User: The target is a bacterial protein of the nucleotidyltransferase family, or possibly one domain of it. Where does this 64-residue minibinder sit on it?

Target: MDDGKHGGQAELEPRPPEREDLVRLCRSLNDGGCRYLIVGGFAIIQTGYPRLTGDVDILIDSESANEQRVYRALECLPDGAVRELEAGDVSKYVVVRIADEIIVDLMSSAAGIDYQSAASDIVCREVDGVCIPFASPRLLWRMKAHTHRAKDAPDLEFLRHYFAARGEEPPE

Starting binder: MNRFVLKMPNEVLELRKKMSLDEIIEYFREKGVLEIFKEGVEEYIDIPEYKELFRELKEKLDKL

Structure prediction before any mutation:
Amino acid sequence: MDDGKHGGQAELEPRPPEREDLVRLCRSLNDGGCRYLIVGGFAIIQTGYPRLTGDVDILIDSESANEQRVYRALECLPDGAVRELEAGDVSKYVVVRIADEIIVDLMSSAAGIDYQSAASDIVCREVDGVCIPFASPRLLWRMKAHTHRAKDAPDLEFLRHYFAARGEEPPE
Amino acid sequence: MNRFVLKMPNEVLELRKKMSLDEIIEYFREKGVLEIFKEGVEEYIDIPEYKELFRELKEKLDKL
């Protein structure tokens, strides 16, 4: 029943997140006392690699009280999509993809690295007055290097140059 | 007003048991979230059955 024009569709597809979206999310997460860190595309971008990303990837401590706080914090997104989640979902599934105005991915582990392991390797950066915990370049390498995915090759090449410029070797 | 949540990989694999690839694409199109397949989560989901399904879905999407 596609009557006439596609312009009649009421709901909007998620749009790519921007820096302002990341800041808004992290402000809400911080205000809620959440234990989390930003991984994936935004963490690579923050390290200095000029590229785009289609979602916000968040590694959280899946402890039940923290998960609850994260769900509440994500209600800052306008469509309330996070309300479809149930207690324990982040630890039960590999990734919980929340399609709201933007896409937010929640996980309790990335490449076998959980929050407890990752928390000692965070780079905190202030962005527009908000302190954001990003995965460090070394942690990003650990998360990407052993997957051997072709799509990760540009990020890994960037990270290799990042380490070389600083007289460092990539982590094992 | 909720949009959509996908609990991965399980919900995608369950849809495949009930739907053809074309039907799955239409399901996500109707929900306005077809974009999820431009930015894969395969970085975090290392399950062969899902990776094969994702590859097939992306191939069909690239032809649109």

Model: The site centres on the target's strand from Val95 to Ala99, with Asp79 to Tyr93 alongside. It also takes in a loop near the N-terminus, around Leu12, and a basic patch at Arg149 and Lys151. All structures and outcomes here are computed predictions, not measurements. Each variant is compared with the parent sequence, meaning the best design so far.

User: Assume p.Glu39Tyr is introduced in the binder's third helix. Is binding predicted to drop?

Model: Yes, it is predicted to drop. Glu39 rests against the target's Gly54, and its backbone hydrogen-bonds to Arg97. With tyrosine, the binder cannot be placed reliably, so a bulky ring is only a suspected misfit here.

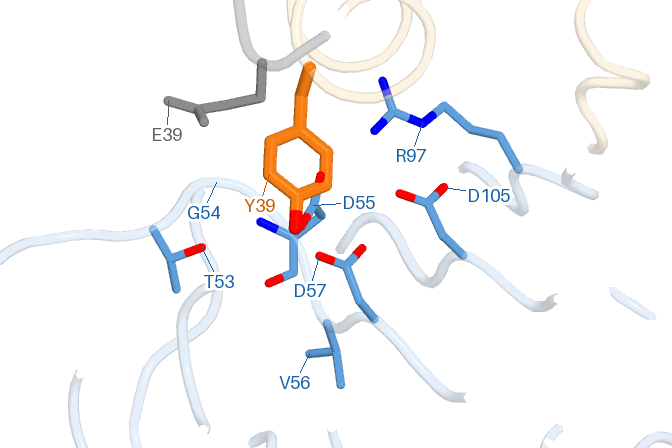
p.Glu39Tyr is overlaid on the parent pose near the target's Gly54, Asp55 and Arg97, with the old side chain gray, the new one orange and target residues blue. Here and below, any dashes link polar atoms that lie close in one sampled model; the text counts only contacts that most of the models share.

User: What happens to binding with p.Leu6Ile, in the N-terminal loop?

Model: It probably deteriorates. The binder's Leu6 pairs backbone to backbone with the target's Arg97. Isoleucine branches closer to the main chain and might disturb that pairing, but the variant's pose is too uncertain to tell.

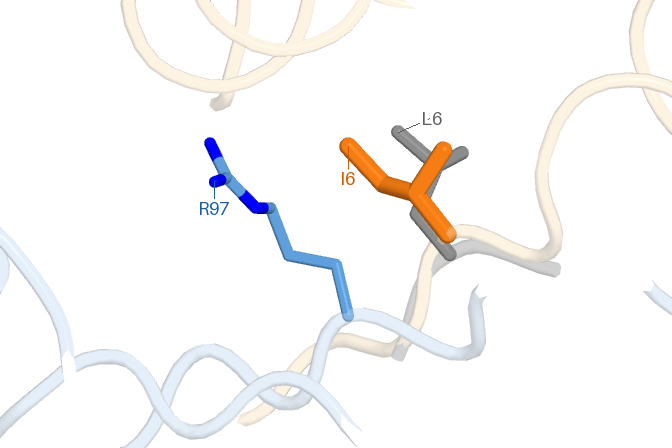
p.Leu6Ile is shown beside the target's Arg97.

User: Would p.Arg3Glu, in the same loop, be worth keeping?

Model: No, predicted binding declines sharply. The binder's Arg3 forms a salt bridge with the target's Asp79 and lies against Ala99 and Asp100. No dependable pose emerges with glutamate, which these acidic neighbours would plausibly repel.

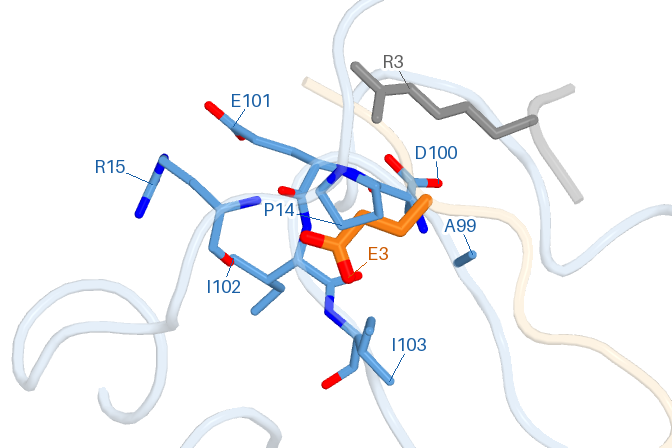
p.Arg3Glu is overlaid on the parent pose near the target's Ala99, Asp100 and Glu101.

User: Does the p.Glu43Gln variant, in the third helix, bind less or more avidly than the parent sequence?

Model: Less avidly, by prediction. The binder's Glu43 makes salt bridges with the target's Lys144, Arg149 and Lys151. Glutamine has a similar shape without the charge, which suggests the charge matters, although the variant's placement is unresolved.

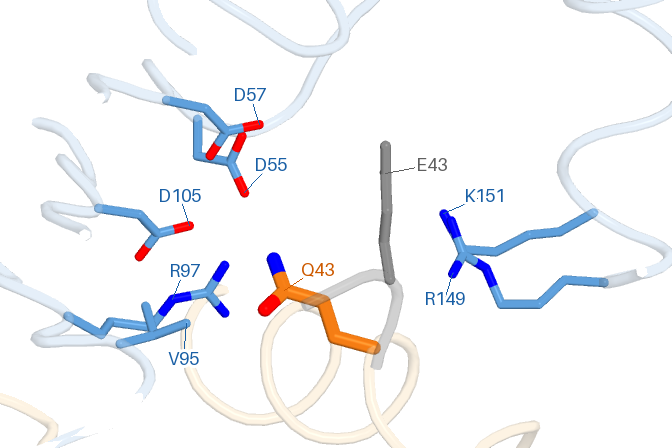
p.Glu43Gln is overlaid on the parent pose near the target's Arg149 and Lys151.

User: Assume p.Phe4Arg is introduced in the N-terminal loop. Is binding predicted to drop?

Model: No, it is predicted to rise. The binder's Phe4 offers only a backbone hydrogen bond to the target's Ala99. Arginine keeps it, adds a salt bridge to Asp79, and lies against Leu12, Ala81 and Glu84. A long, positive side chain seems to suit this acidic spot. The binder also shifts, bringing its Arg3 to the target's Gln9 and Ala10. This variant becomes the parent sequence.

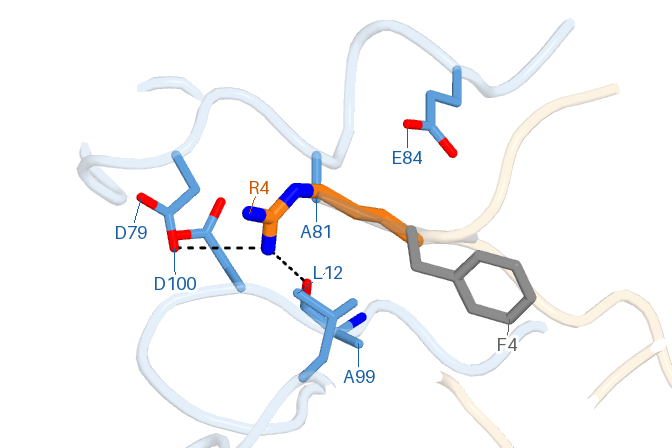
p.Phe4Arg is shown with the target's Leu12, Asp79, Glu84 and Ala99.

User: What happens with p.Glu39Asp?

Model: Binding probably improves. In the current parent sequence, Glu39 only grazes the target's Arg97. The shorter aspartate forms a salt bridge with it, which apparently outweighs sitting near the like-charged Asp55 of the target. The substitution is carried forward alongside Arg4.

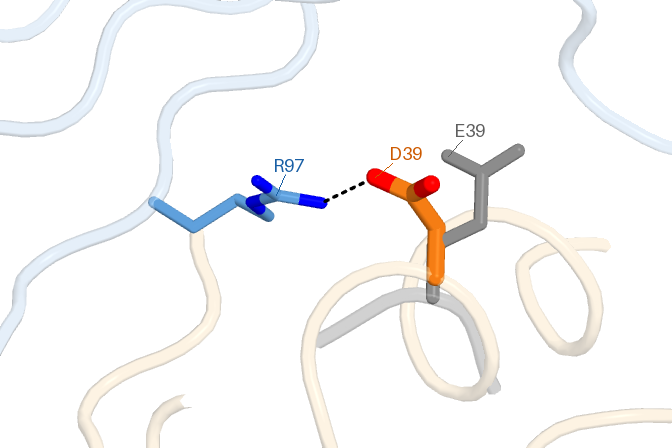
p.Glu39Asp is shown beside the target's Arg97.

User: Would p.Glu35Arg, earlier in that helix, be worth keeping?

Model: No, modelled binding declines steeply. The binder's Glu35 leans on the target's Glu11 and hydrogen-bonds to it through its backbone. Arginine might look like a better partner for an acid, yet it yields no trustworthy pose, and the contacts do not explain why.

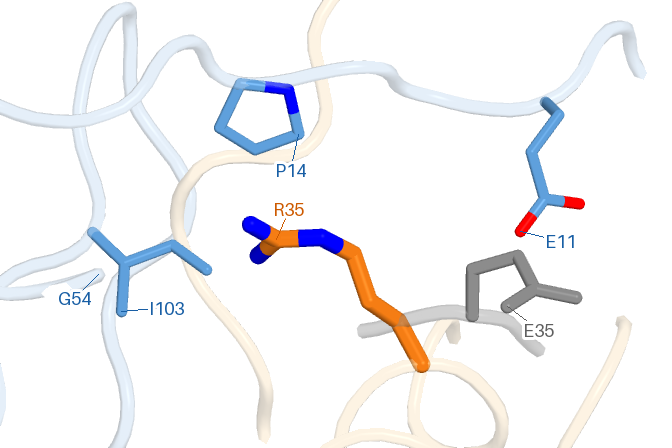
p.Glu35Arg is overlaid on the parent pose near the target's Glu11, Pro14 and Ile103.

User: Does p.Asn10Lys, in the first helix, make the binder less or more avid?

Model: Far more avid, according to the prediction. Both asparagine and lysine lie against the target's Tyr93, and lysine's longer chain may cover the ring better. Elsewhere, the binder's Met1, Lys7 and Asp46 gain contact with the target's Gln9, Val96 and Arg149 respectively, while its Met8 loses backbone bonds to Val94 and Val95. The local contact alone does not explain so large a gain. Lys10 joins the parent sequence.

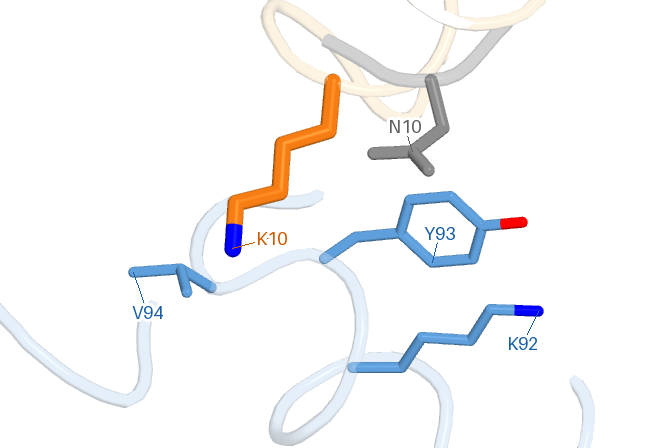
p.Asn10Lys is shown with the target's Lys92, Tyr93 and Val94.

User: Assume p.Arg4Asn is introduced. Is binding predicted to drop?

Model: Yes, it is predicted to drop a long way. Like phenylalanine, asparagine makes only the backbone bond to the target's Ala99. The binder's Arg3 takes over the salt bridge to Asp79 but leaves Gln9 and Ala10. Position 4 appears to need arginine's reach and charge.

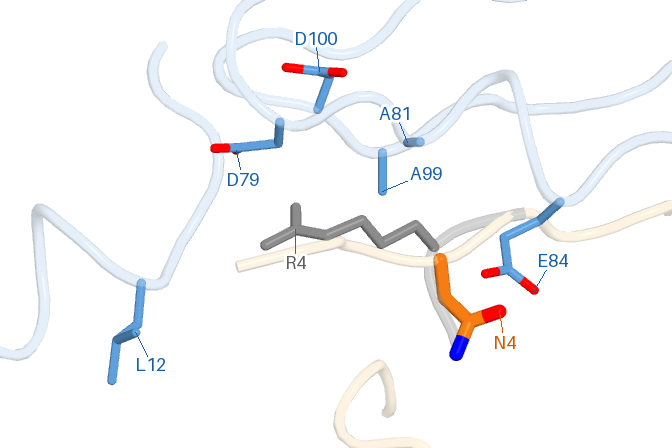
p.Arg4Asn is shown with the target's Asp79, Glu84 and Ala99.

User: What happens with p.Glu14Trp, in the first helix?

Model: Binding probably deteriorates greatly. The binder's Glu14 hydrogen-bonds to the target's Tyr93, whereas tryptophan finds no lasting contact. The binder shifts, and its Met1 and Arg3 come away from the target's Gln9. That hydrogen bond may help hold the pose.

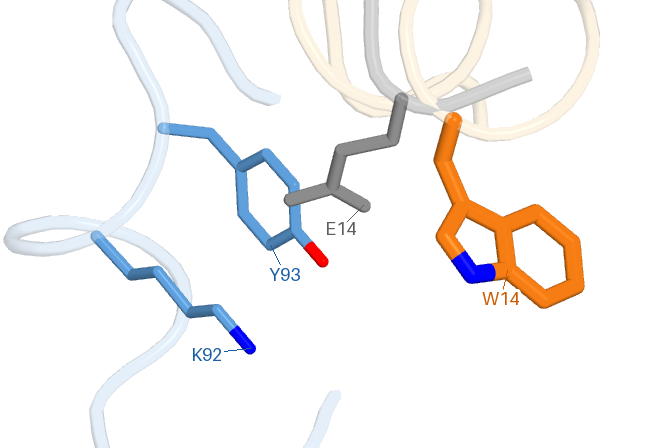
p.Glu14Trp is shown with the target's Lys92 and Tyr93.

User: Would p.Glu43Tyr be worth keeping?

Model: No, computed binding falls heavily. In this parent sequence, Glu43 bridges to the target's Arg149 and Lys151. Tyrosine, like glutamine, lacks the charge and leaves the pose undetermined, so both results point to an acid here.

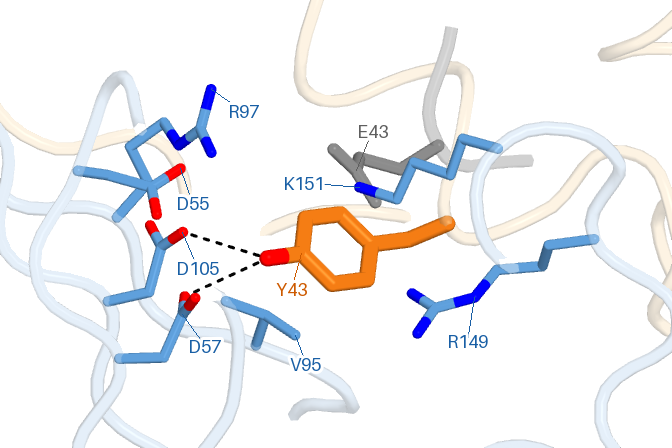
p.Glu43Tyr is shown with the target's Arg149 and Lys151.

User: Does the p.Asn2Pro variant, near the N-terminus, bind less or more avidly?

Model: Much less avidly, in the model. The binder's Asn2 hardly reaches the target's Glu84. Proline settles against the target's Leu12, but the neighbouring Met1 and Arg3 lose Gln9, and Arg3 loses its bond to Ala10. Those losses may outweigh the new contact.

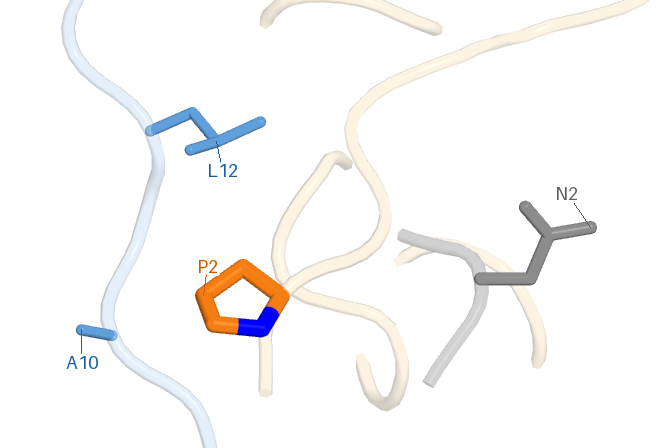
p.Asn2Pro is shown near the target's Ala10 and Leu12, with the parent binder overlaid on the new pose.

User: Assume p.Asp39Glu restores the original residue. Is binding predicted to drop?

Model: Yes, and the predicted drop is large. The salt bridge to the target's Arg97 fades to a glancing contact, and the binder's Ile47 loses Thr147 and Arg149. Both acids carry the same charge, so length seems decisive, which also fits the result with the larger tyrosine.

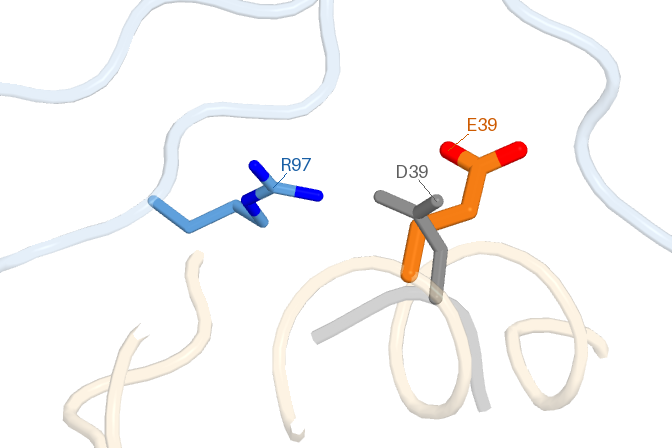
p.Asp39Glu is shown beside the target's Arg97.

User: What happens with p.Asp46Glu, in the loop after the third helix?

Model: Binding probably deteriorates markedly. The binder's Asp46 lies against the target's Arg149 and hydrogen-bonds to the backbone of Ala150. Glutamate keeps the first contact but loses the bond, and the binder's Ile47 leaves the target's Thr147. The extra carbon may spoil a close fit.

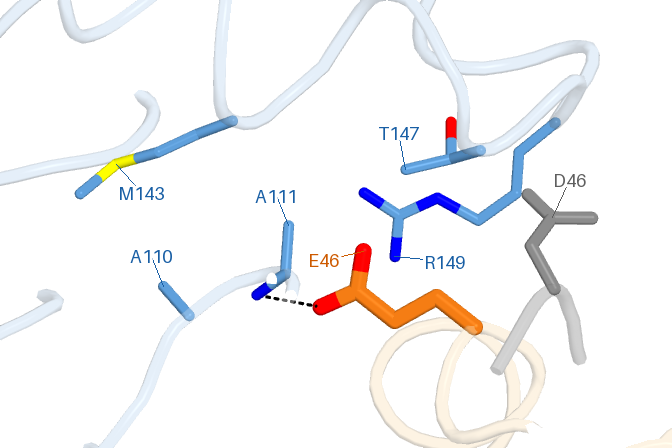
p.Asp46Glu is shown near the target's Thr147 and Arg149, with the parent binder overlaid on the new pose.

User: Would p.Lys7Arg, in the N-terminal loop, be worth keeping?

Model: Not especially, as predicted binding barely changes. Either residue forms a salt bridge with the target's Asp89 and lies against Tyr93 and Val96. Arginine adds a hydrogen bond to the backbone of the target's Glu84 without evident benefit, so the parent sequence keeps Lys7.

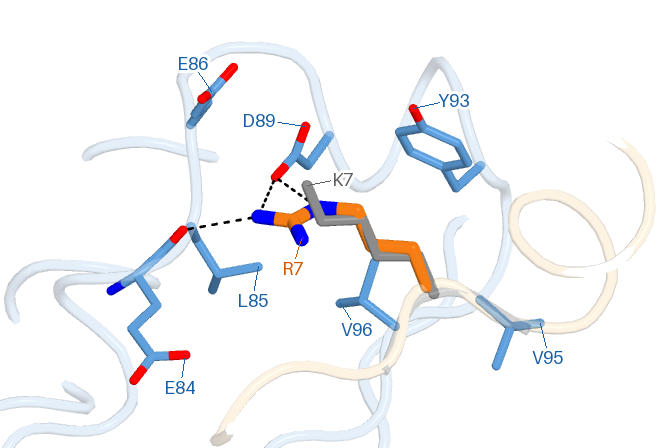
p.Lys7Arg is shown with the target's Glu84, Asp89, Tyr93 and Val96.

User: Does the p.Asn2Lys variant bind less or more avidly?

Model: Far less avidly, by prediction. Asparagine's faint contact with the target's Glu84 gives way to a faint one with Leu12, and the binder shifts. As with proline, its Met1 and Arg3 lose the target's Gln9. Asn2 may shape the N-terminus more than it grips the target.

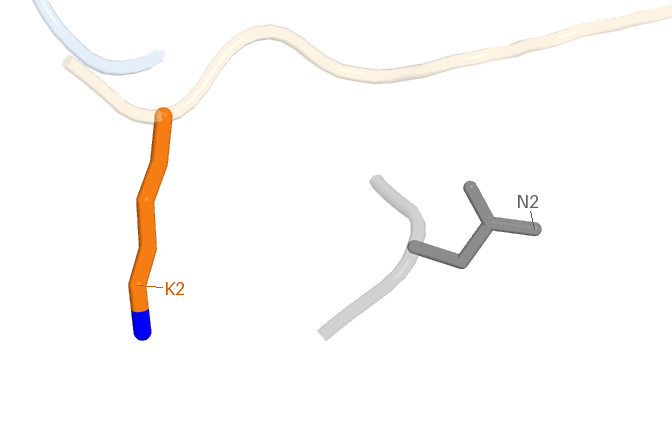
p.Asn2Lys is shown with the parent binder overlaid on the new pose and no target residue near enough to draw.

User: Assume p.Glu14Pro is introduced. Is binding predicted to drop?

Model: Yes, it is predicted to drop severely, and no credible pose is found. Proline cannot make the side-chain bond to the target's Tyr93, which tryptophan also loses, and it may distort the binder's first helix as well.

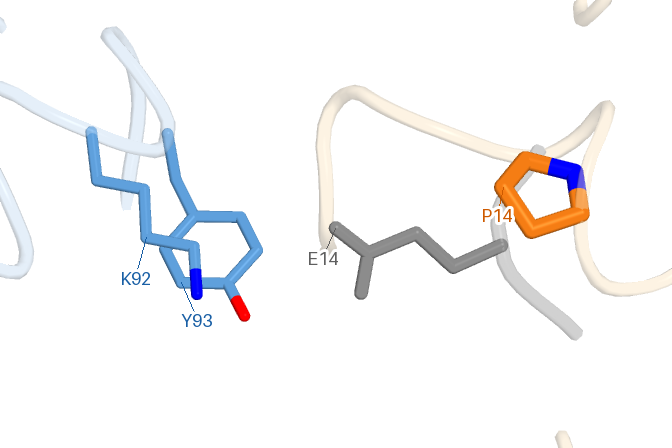
p.Glu14Pro is overlaid on the parent pose near the target's Lys92 and Tyr93.

User: What happens with p.Met8Phe, just before the first helix?

Model: Binding probably deteriorates a great deal. The binder's Met8 just brushes the target's Val95. Phenylalanine lies against Val94 and makes backbone bonds with both valines, but the binder shifts and its N-terminus loses the target's Gln9 and Ala10. The local gain seems to cost more elsewhere.

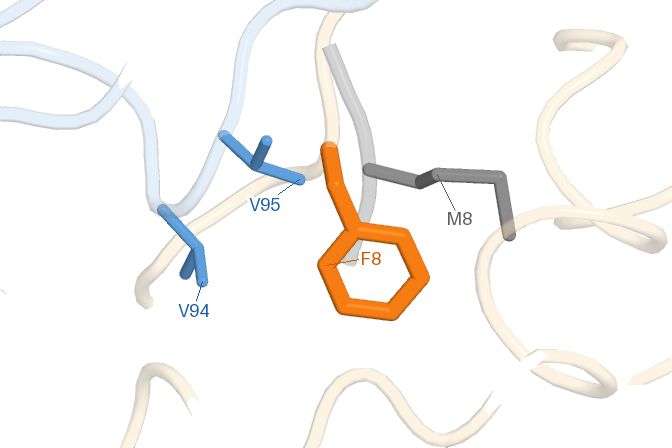
p.Met8Phe is shown with the target's Val94 and Val95.

User: Which design comes out best overall?

Model: The one carrying p.Phe4Arg, p.Asn10Lys and p.Glu39Asp. It is predicted to bind far better than the starting binder, and its interface is modelled with confidence.

Final binder: MNRRVLKMPKEVLELRKKMSLDEIIEYFREKGVLEIFKDGVEEYIDIPEYKELFRELKEKLDKL

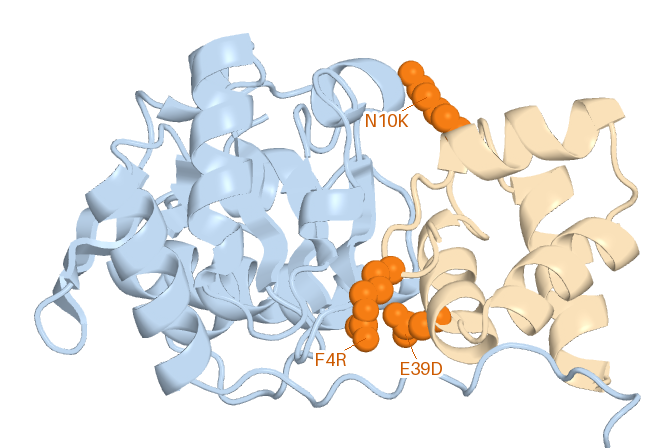
The whole final complex shows the target in pale blue, the binder in pale orange and the side chains that differ from the start as orange spheres.

User: What does this target want from a binder?

Model: The predictions favor an N-terminal loop whose backbone pairs with the target's Arg97 and Ala99, and whose basic side chains meet the nearby acids. That means arginine at binder position 4 for Asp79, and lysine or arginine at 7 for Asp89. They also favor keeping Asn2, Arg3, Leu6 and Met8. In the first helix, the binder's Lys10 and Glu14 both engage the target's Tyr93.

Further along the binder, the predictions favor acids of the right length: aspartate at 39 for the target's Arg97, glutamate at 43 for Arg149 and Lys151, and aspartate at 46 for the backbone of Ala150. Glutamate also beats arginine at 35, for unclear reasons.

They disfavor reversing the charge at binder position 3, removing it at 4 or 43, lengthening the acids at 39 or 46, and placing the tested aromatics at 8, 14 or 39 or proline at 2 or 14. Several variants with much weaker predicted binding let go of the target's Gln9 and Ala10, so a new local contact appears to be a poor trade if it unseats the binder's N-terminus.